The target is a bacterial dioxygenase.

Target sequence: MTNSPRHHADEVHEHDRGLSHDLKSMLSRRRALFVFGAAGATALAACSTAGSTASSTTSAADASSTTADAAATGTCVAAAPQETAGPYPGDGSNGPNVLVESGIVRQDIRSSFGSYSGTAEGVATTIELTLQDLTKDCAAGEGMAVYLWHCDRDGEYSLYGQGITEQNYLRGVQVADSTGTVSFTSIFPACYSGRWPHIHFEVFDSLESAVAGEDARLTSQIAVPQDACTTVFAYDSGYANSVRNLSQVSLDSDNVFGDGWDAELATVSGAPASGMTISITVGVAEKSANTQSAPSGPGGGGGQPPMGAPSR

Starting minibinder sequence: GLNVDKKNVKIVLAEPNYAFQYFPKTDQYAVMFFDGKLVSYEDVKDDLSPENYERVKKAYEKHRQ

The two are predicted to dock like this:
Amino acid sequence: MTNSPRHHADEVHEHDRGLSHDLKSMLSRRRALFVFGAAGATALAACSTAGSTASSTTSAADASSTTADAAATGTCVAAAPQETAGPYPGDGSNGPNVLVESGIVRQDIRSSFGSYSGTAEGVATTIELTLQDLTKDCAAGEGMAVYLWHCDRDGEYSLYGQGITEQNYLRGVQVADSTGTVSFTSIFPACYSGRWPHIHFEVFDSLESAVAGEDARLTSQIAVPQDACTTVFAYDSGYANSVRNLSQVSLDSDNVFGDGWDAELATVSGAPASGMTISITVGVAEKSANTQSAPSGPGGGGGQPPMGAPSR
Amino acid sequence: GLNVDKKNVKIVLAEPNYAFQYFPKTDQYAVMFFDGKLVSYEDVKDDLSPENYERVKKAYEKHRQ
């Protein structure tokens, strides 16, 4: 029983394996992480022995206590790349600075705070980031601060967009817990023209750094998976423009994600009626190691024109 | 090229992937693109589609009045 003959069997059930494989891959990523954190190496060894079925009878999973050690240390994710904050960061680098406003440290970002009182409407969505500090051997990024922002259901950014310059919703700061995790209660972001659906964030070494207006250690974006976008935009008619805009973009063509998105693509669970959860593990390298390719010329990002316009 | 105070800016036009901005301290106009690059209004024409340049030009003329 060799890998070669049984790969043919996998191909025979491509349709069922395709869909079932995608579901198992999502569950396996969640279960594999838990299994790595618990004693799941035993289950992997058993499956490998059965799946390898004698072709891997000397399978590495059977061979070693080092398998358990490698599983424990093999959970580092790739470094998240530096990506543009865009023109609307609200962090003082372009006009308004929400990071110095009392009330910015909050989990629920759907409502404005302070002097403003608007509420962003949309499909309820929890956004979770789990930080690994790659400068500390992928240790949980406990104590790091995350500033997160994204566009509303209409594709507009608070503090800047027409009609919402006096709103600060969909912006917030959280401090990572002992597992390196932050969580935000928000809405699903729209797909505005010319960009793949995304969420902006900045990572700071501490809350004090974030609110002092210091430079972020990491500035990047989260790509939202296509299936989740399609499902949400079809469910809530307030995203009708997002349906059209999504049909005109792809991850490959996006001027931020187009050179690769493996480190930026979230996973999504839930349903629009009960609420979505967008989850990502973010590898935070040292600031100098996160150098992105310099864009050429005005308009930035690999020469792609801004704003859906063909040339600009 | 631009010597501007990015902390003291008026957003004249906020489009999804670019912002047309006025800097009162130096009386300058510029477009900030999605990648954070600033291009002065005087230099930006060929960096925008004709449609977007017309939007920016109209916003300039209105704000300047």
């Amino acid at each position: 029983m060799t890998n070669s003959p049984r790969h043919h069997a996998d191909e025979v059930h491509e349709h069922d394996r395709g869909l079932s494989h995608d579901l198992k891959s999502m569950l396996s990523r969640r279960r594999a992480l838990f299994v790595f954190g618990a004693a799941g190496a035993t289950a992997l060894a058993a499956c490998s022995t059965a799946g390898s079925t004698a072709s891997s009878t000397t399978s590495a999973a059977d061979a070693s206590s080092t398998t358990a050690d490698a599983a424990a240390t093999g959970t580092c994710v790739a470094a998240a790349p530096q990506e543009t904050a865009g023109p609307y960061p609200g962090d003082g680098s372009n006009g308004p600075n929400v990071l110095v406003e009392s009330g910015i440290v909050r989990q629920d970002i759907r409502s404005s705070f302070g002097s403003y009182s608007g509420t962003a409407e949309g499909v309820a969505t929890t956004i979770e980031l789990t930080l690994q500090d790659l400068t500390k051997d992928c240790a949980a990024g406990e104590g790091m601060a995350v500033y997160l922002w994204h566009c509303d259901r209409d594709g507009e950014y608070s503090l800047y967009g027409q009609g919402i310059t006096e709103q600060n919703y969909l912006r917030g700061v959280q401090v990572a817990d002992s597992t390196g995790t932050v969580s935000f209660t928000s809405i699903f972001p729209a797909c505005y023209s010319g960009r793949w659906p995304h969420i902006h964030f900045e990572v700071f070494d501490s809350l004090e750094s974030a609110v002092a207006g210091e430079d972020a250690r990491l500035t990047s974006q989260i790509a939202v998976p296509q299936d989740a976008c399609t499902t949400v935009f079809a469910y809530d008619s307030g995203y009708a423009n997002s349906v059209r805009n999504l049909s005109q973009v792809s991850l490959d063509s996006d001027n931020v994600f187009g050179d690769g998105w493996d480190a930026e693509l979230a996973t999504v669970s839930g349903a629009p009626a009960s609420g979505m959860t967008i989850s990502i593990t973010v590898g935070v390298a040292e600031k100098s190691a996160n150098t992105q390719s310099a864009p050429s010329g005005p308009g930035g990002g690999g020469g792609q024109p801004p704003m859906g316009a063909p040339s600009r | 090229g631009l010597n501007v105070d990015k902390k003291n800016v008026k957003i004249v036009l906020a489009e999804p992937n670019y912002a047309f901005q006025y800097f009162p301290k130096t009386d300058q106009y510029a477009v900030m693109f999605f990648d954070g690059k600033l291009v002065s209004y005087e230099d930006v024409k060929d960096d925008l589609s004709p449609e977007n340049y017309e939007r920016v030009k109209k916003a300039y003329e209105k704000h300047r009045q």

All structures and binding effects here are computed predictions that experiments would have to confirm.

## Variant 1

Binder Ala19, on the second strand, rests against target Tyr88. What happens on changing Ala19 to Val?

Prediction: Computed binding goes down sharply, and no reliable bound arrangement emerges. The space beside Tyr88 probably fits little more than a methyl group. The starting design remains the current lead.

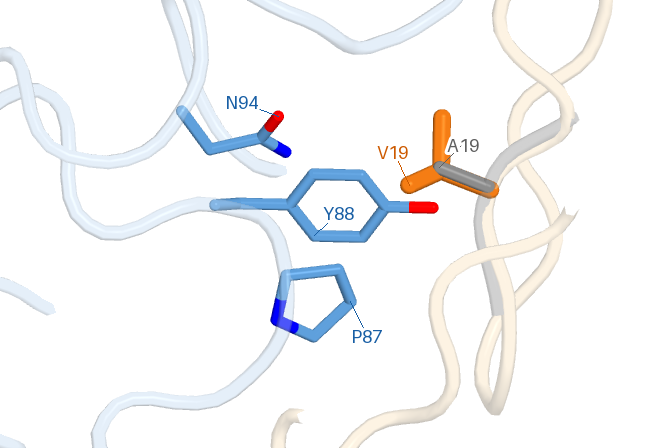
Ala19 to Val near target Pro87, Tyr88 and Asn94, with the old side chain gray, the new one orange and target residues blue. Here and below, any dashes link polar atoms that lie close in one sampled model; a bond that most other predictions lack is treated as absent in the text.

## Variant 2

Asp47, in the binder's first helix, only grazes target Pro306. Does changing Asp47 to Ala matter?

Prediction: The change is predicted to be harmless, but brings no gain. The binder shifts and Ala47 brushes target Gln304, apparently trading one marginal contact for another. Asp47 stays.

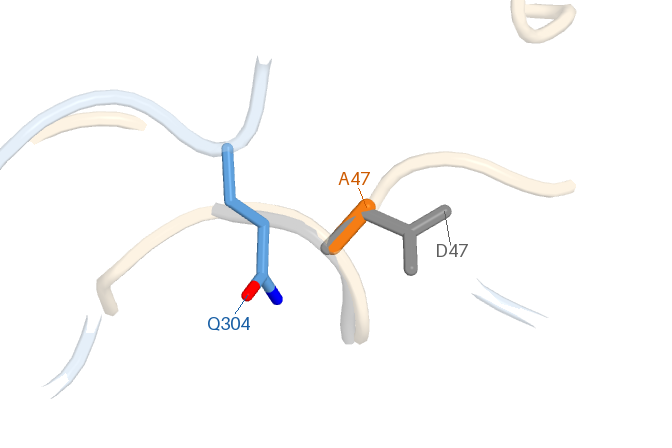
Asp47 to Ala, with target Gln304.

## Variant 3

Binder Tyr18, on the second strand, hydrogen-bonds through its backbone to target Tyr88. What follows from changing Tyr18 to Phe?

Prediction: This is expected to hurt badly, and Tyr18 stays. The binder can no longer be placed with confidence. Phe lacks only the hydroxyl and could make the same backbone bond, so that contact does not explain the loss.

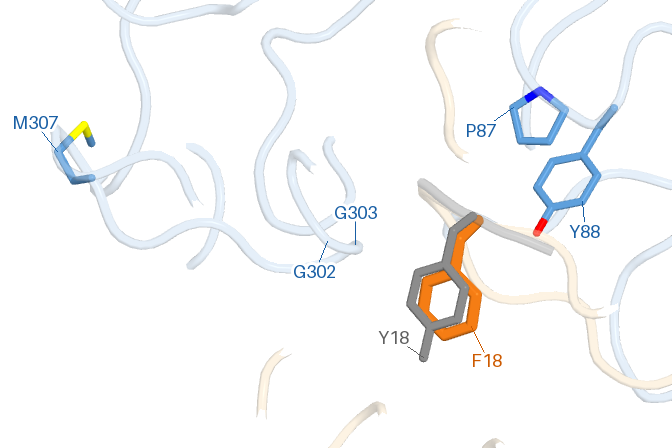
Tyr18 to Phe, with target Pro87, Tyr88 and Met307.

## Variant 4

Gly36, on the binder's fourth strand, lightly touches target Thr84. How does Gly36 to Leu fare?

Prediction: Computed binding falls steeply, leaving no dependable model of the complex. Leucine may crowd the site or resist a backbone shape that glycine allows. The change is dropped.

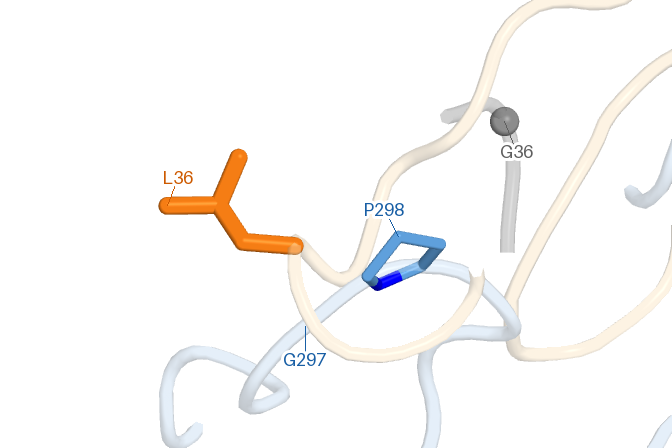
Gly36 to Leu, with target Gly297 and Pro298.

## Variant 5

Binder loop residue Phe34 lies against target Thr84 and Asn255, and its backbone hydrogen-bonds to Thr84 and Gly86. Binder Asn52, in the second helix, has no lasting target contact. What do Phe34 to Glu and Asn52 to Lys do together?

Prediction: Computed binding goes up, and this variant becomes the current lead. The binder sits differently. Glu34 keeps the backbone bonds and adds a hydrogen bond to target Tyr192 and a salt bridge with target Arg195, while Lys52 makes no steady contact. Charge pairing is the likely benefit, although neither change is tested alone.

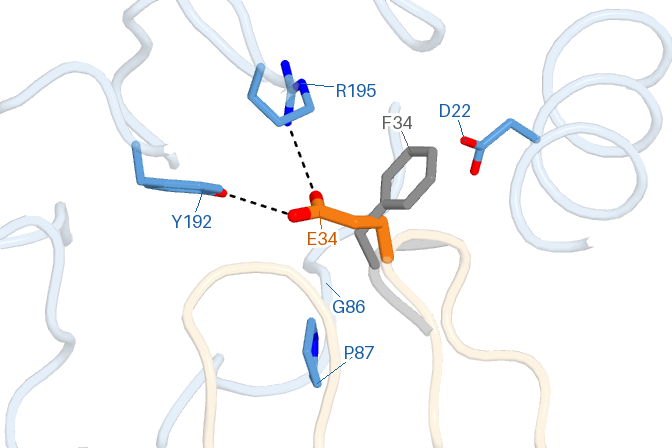
Phe34 to Glu, with target Gly86, Tyr192 and Arg195.

## Variant 6

Pro16, in a binder loop, leans on target Tyr192. What is the effect of Pro16 to Lys?

Prediction: The change is predicted to be very harmful and is discarded. No convincing complex forms in the model. Proline plausibly holds the turn in shape while offering the aromatic ring a compact surface.

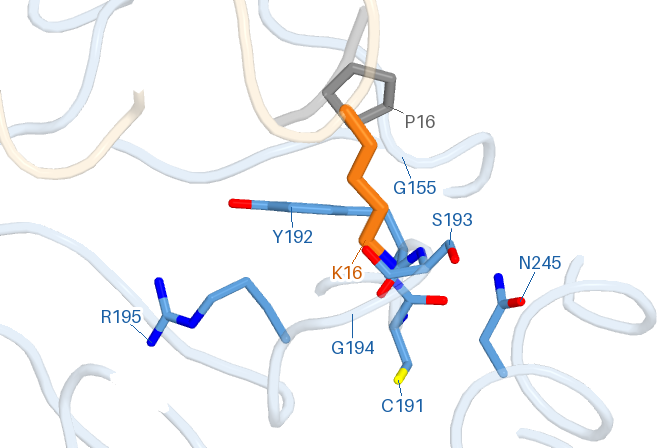
Pro16 to Lys, with target Gly155, Tyr192 and Arg195.

## Variant 7

Ala14, on the binder's first strand, nestles against target Tyr88 and Tyr160. Does Ala14 to Trp help or hurt?

Prediction: It is expected to hurt severely, so Ala14 stays. The binder's placement becomes uncertain, probably because the space by these tyrosines cannot hold a large side chain.

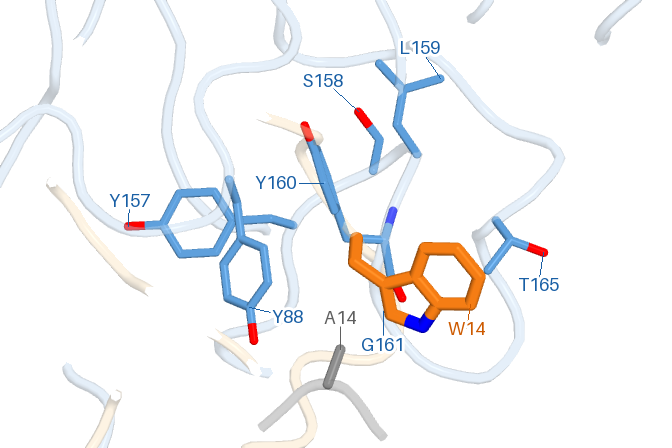
Ala14 to Trp, with target Tyr88, Tyr157 and Tyr160.

## Variant 8

Binder Ile11, also on the first strand, contacts target Tyr160. What comes of changing Ile11 to Tyr?

Prediction: Computed binding drops a long way, with no trustworthy docking. One possibility is that the hydroxyl lands where it loses water without finding a hydrogen-bond partner. The current lead is unchanged.

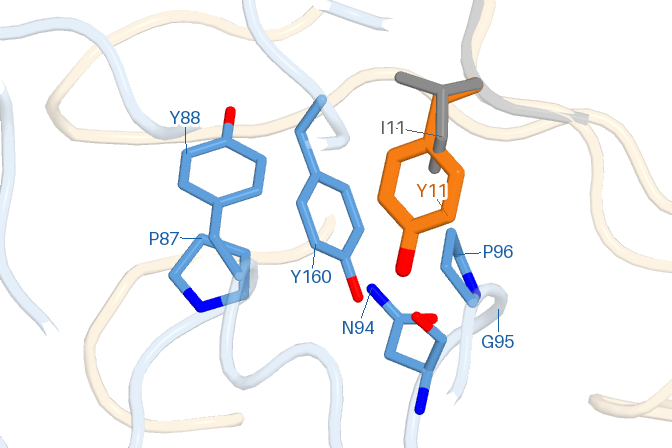
Ile11 to Tyr, with target Tyr88, Asn94 and Tyr160.

## Variant 9

Binder loop residue Lys7 skims target Gly92 and Gly95. How does the design respond to Lys7 to Val?

Prediction: The change is predicted to be strongly harmful and is not kept. The binder finds no well-defined position. Such light contacts hardly explain this, though a β-branched residue might distort the loop where binder Lys6 makes a backbone hydrogen bond with target Gly95.

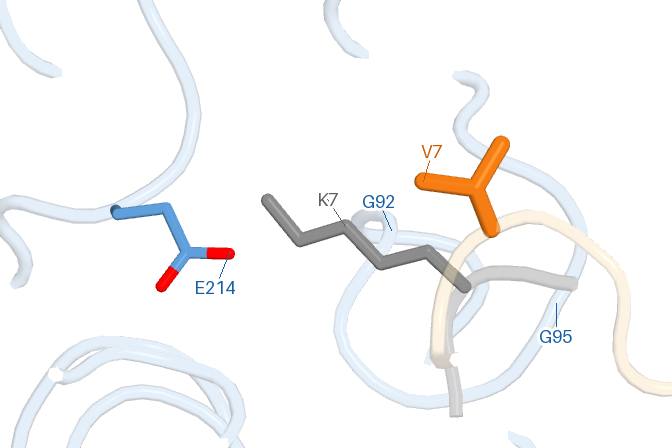
Lys7 to Val, with target Gly92, Gly95 and Glu214.

## Variant 10

Binder Ala14 still sits against target Tyr88 and Tyr160. What about Ala14 to Arg?

Prediction: Computed binding goes far down, and the change is rejected. Arg14 lies against target Gly161 instead, the binder shifts, and binder Asn17 loses its hydrogen bond to the backbone of target Ser193. As with Trp, excess size seems responsible, here disturbing a contact elsewhere too.

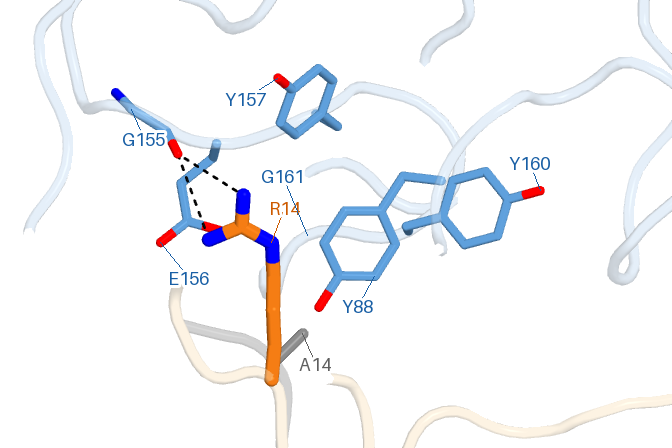
Ala14 to Arg, with target Tyr88, Tyr160 and Gly161.

## Variant 11

Gln21, on the binder's second strand, hydrogen-bonds to target Asn94. What does Gln21 to Asn do?

Prediction: This is expected to hurt greatly, and no reliable complex results. Asn has the same amide on a chain one carbon shorter, so it may fail to reach its partner. Gln21 stays.

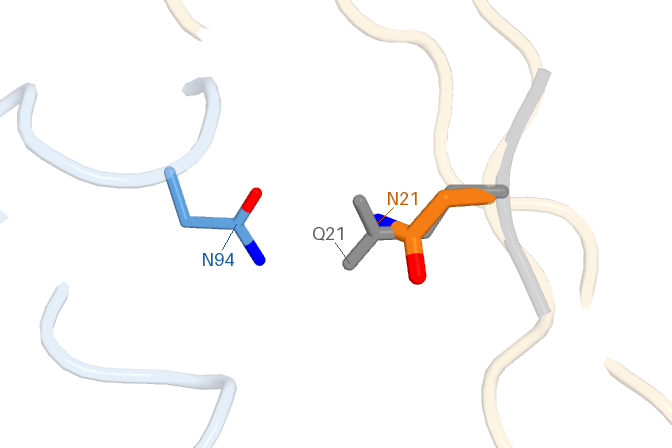
Gln21 to Asn, with target Asn94.

## Variant 12

Binder Ile11 presses on target Tyr160. How does Ile11 to Leu compare?

Prediction: Computed binding goes down heavily, and the change is set aside. The bound position is unresolved. These side chains match in size and are both nonpolar, which suggests that shape matters here.

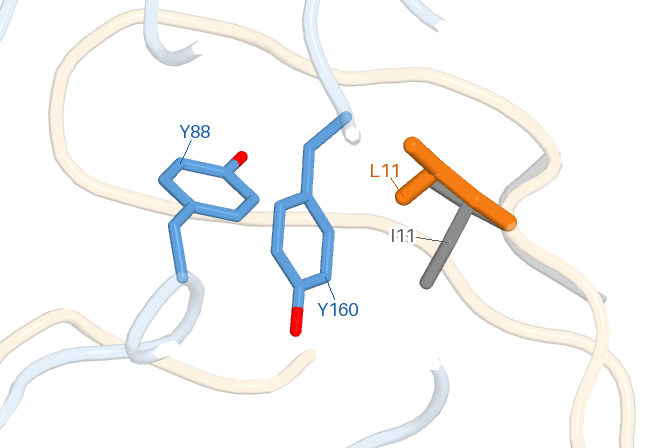
Ile11 to Leu, with target Tyr88 and Tyr160.

## Variant 13

Binder Lys7 grazes target Gly92 and Gly95, while binder Lys45, in the first helix, has no regular target contact. What results from Lys7 to Ile with Lys45 to Val?

Prediction: The pair is predicted to be highly harmful, giving no credible placement, and both lysines stay. Ile is β-branched like the Val tried at position 7, so the cause may be shared, but Val45 could also contribute.

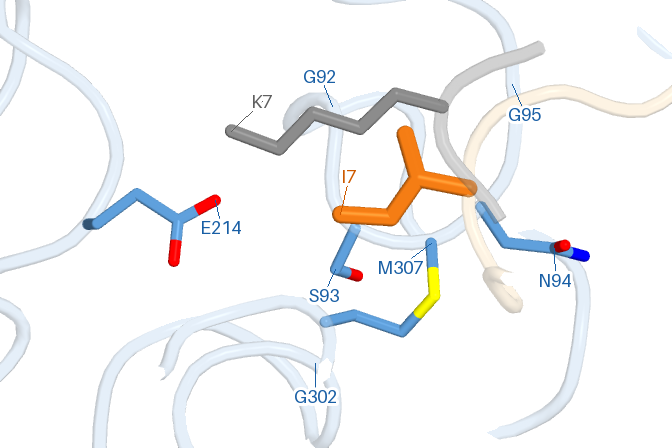
Lys7 to Ile, with target Gly92, Gly95 and Glu214.

## Variant 14

In the current lead, binder Asp47 has no persistent target contact. Does Asp47 to His make a difference?

Prediction: It is expected to help, and His47 joins the current lead. The binder shifts, and His47 settles against target His15. Removing the charge with Ala made little difference in the starting design, so the ring's contact is the likelier source of the gain.

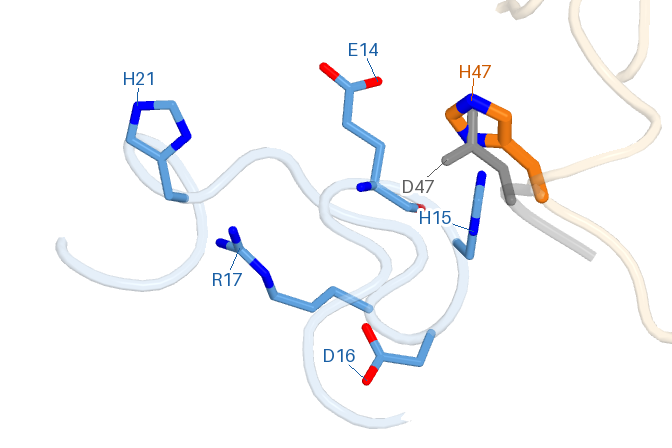
Asp47 to His, with target Glu14, His15 and Asp16.

## Variant 15

The methyl group of binder Ala19 meets target Tyr88. What is the result of Ala19 to Tyr?

Prediction: Computed binding plunges, and the model cannot seat the binder reliably. Together with the Val result, this points to a tight space. Ala19 is retained.

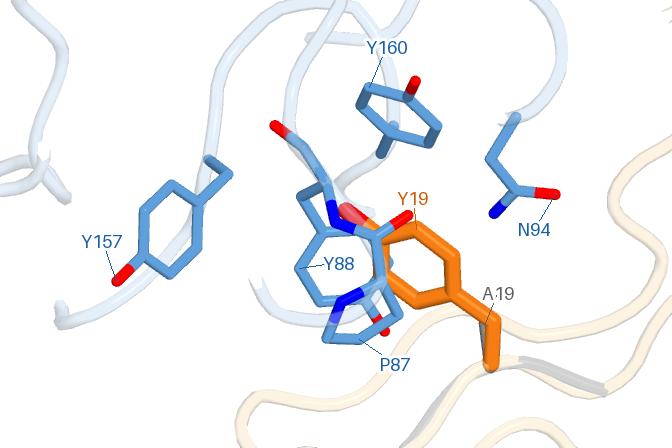
Ala19 to Tyr, with target Pro87, Tyr88 and Tyr160.

## Variant 16

Binder Ile11 still has target Tyr160 as its partner. What happens with Ile11 to Phe?

Prediction: The change is predicted to be helpful and is carried forward. The binder shifts, and Phe11 touches target Asn94 as well as Tyr160. A flat, nonpolar ring seems to span them as Ile and Leu cannot. The contrast with Tyr suggests an unwelcome hydroxyl, although Tyr and Leu were tried before His47 was in place.

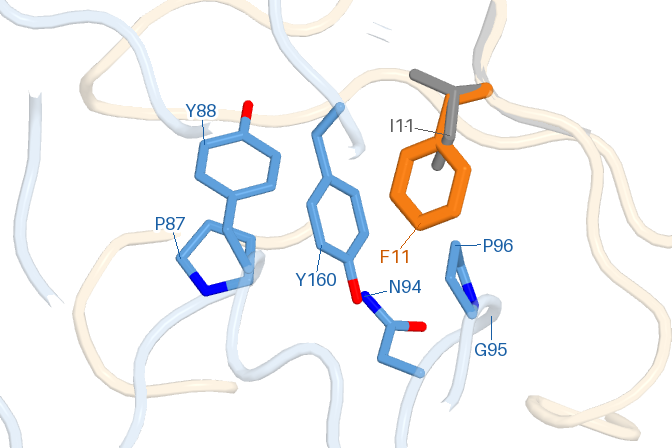
Ile11 to Phe, with target Tyr88, Asn94 and Tyr160.

## Variant 17

Binder Pro16 now rests against target Gly155, Glu156 and Tyr192, while binder loop residue Leu2 has no stable target contact. How do Leu2 to Val and Pro16 to Asn fare together?

Prediction: Computed binding goes down markedly, and neither change is kept. Asn16 hydrogen-bonds to the backbone of target Gly155 and still meets Tyr192, but the binder shifts and its Asn17 loses contact with that tyrosine. Val2 gains no steady contact. Losing proline's rigidity would fit the Lys result too, though the two changes are not separated.

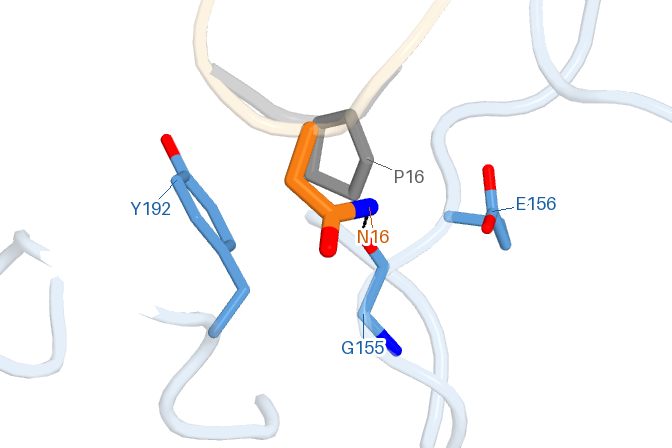
Pro16 to Asn, with target Gly155, Glu156 and Tyr192.

## What the predictions favor

The best design is variant 16, which carries Ile11 to Phe, Phe34 to Glu, Asp47 to His and Asn52 to Lys. Its computed binding is far above that of the start, and its interface is modelled with confidence.

Final sequence: GLNVDKKNVKFVLAEPNYAFQYFPKTDQYAVMFEDGKLVSYEDVKDHLSPEKYERVKKAYEKHRQ

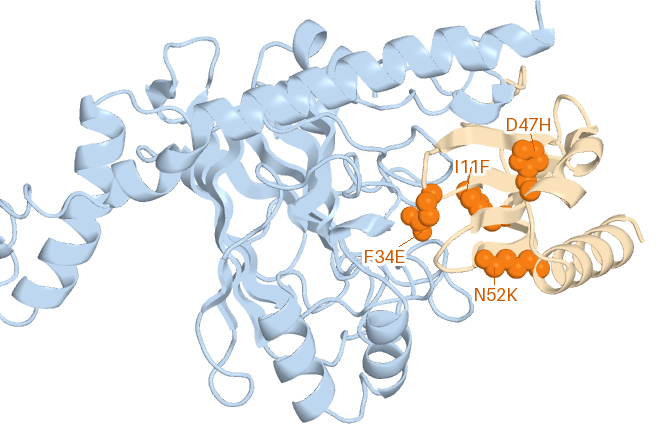
The final complex, with the target pale blue, the binder pale orange and side chains that differ from the start as orange spheres.

The predictions favor a binder that fits closely against the target's loops. They prefer small side chains at binder positions 14 and 19, beside target Tyr88, and Phe at position 11, against target Asn94 and Tyr160. Near target Tyr192 they favor a rigid Pro16 and probably an acidic residue at position 34, paired with target Arg195. Binder Gln21 supplies an amide long enough to reach target Asn94, and His is preferred at position 47.

Backbone hydrogen bonds from binder Lys6, Glu15 and Tyr18 also support the modelled interface, as do binder Asn17 bonding to target Ser193 and binder Met32 lying on target Pro87 and Asn94.

The predictions argue against bulk at binder positions 14, 19 and 36, β-branched residues at 7, Leu or Tyr at 11, and replacing Pro16. Even changes as modest as Tyr18 to Phe and Gln21 to Asn are expected to hurt badly.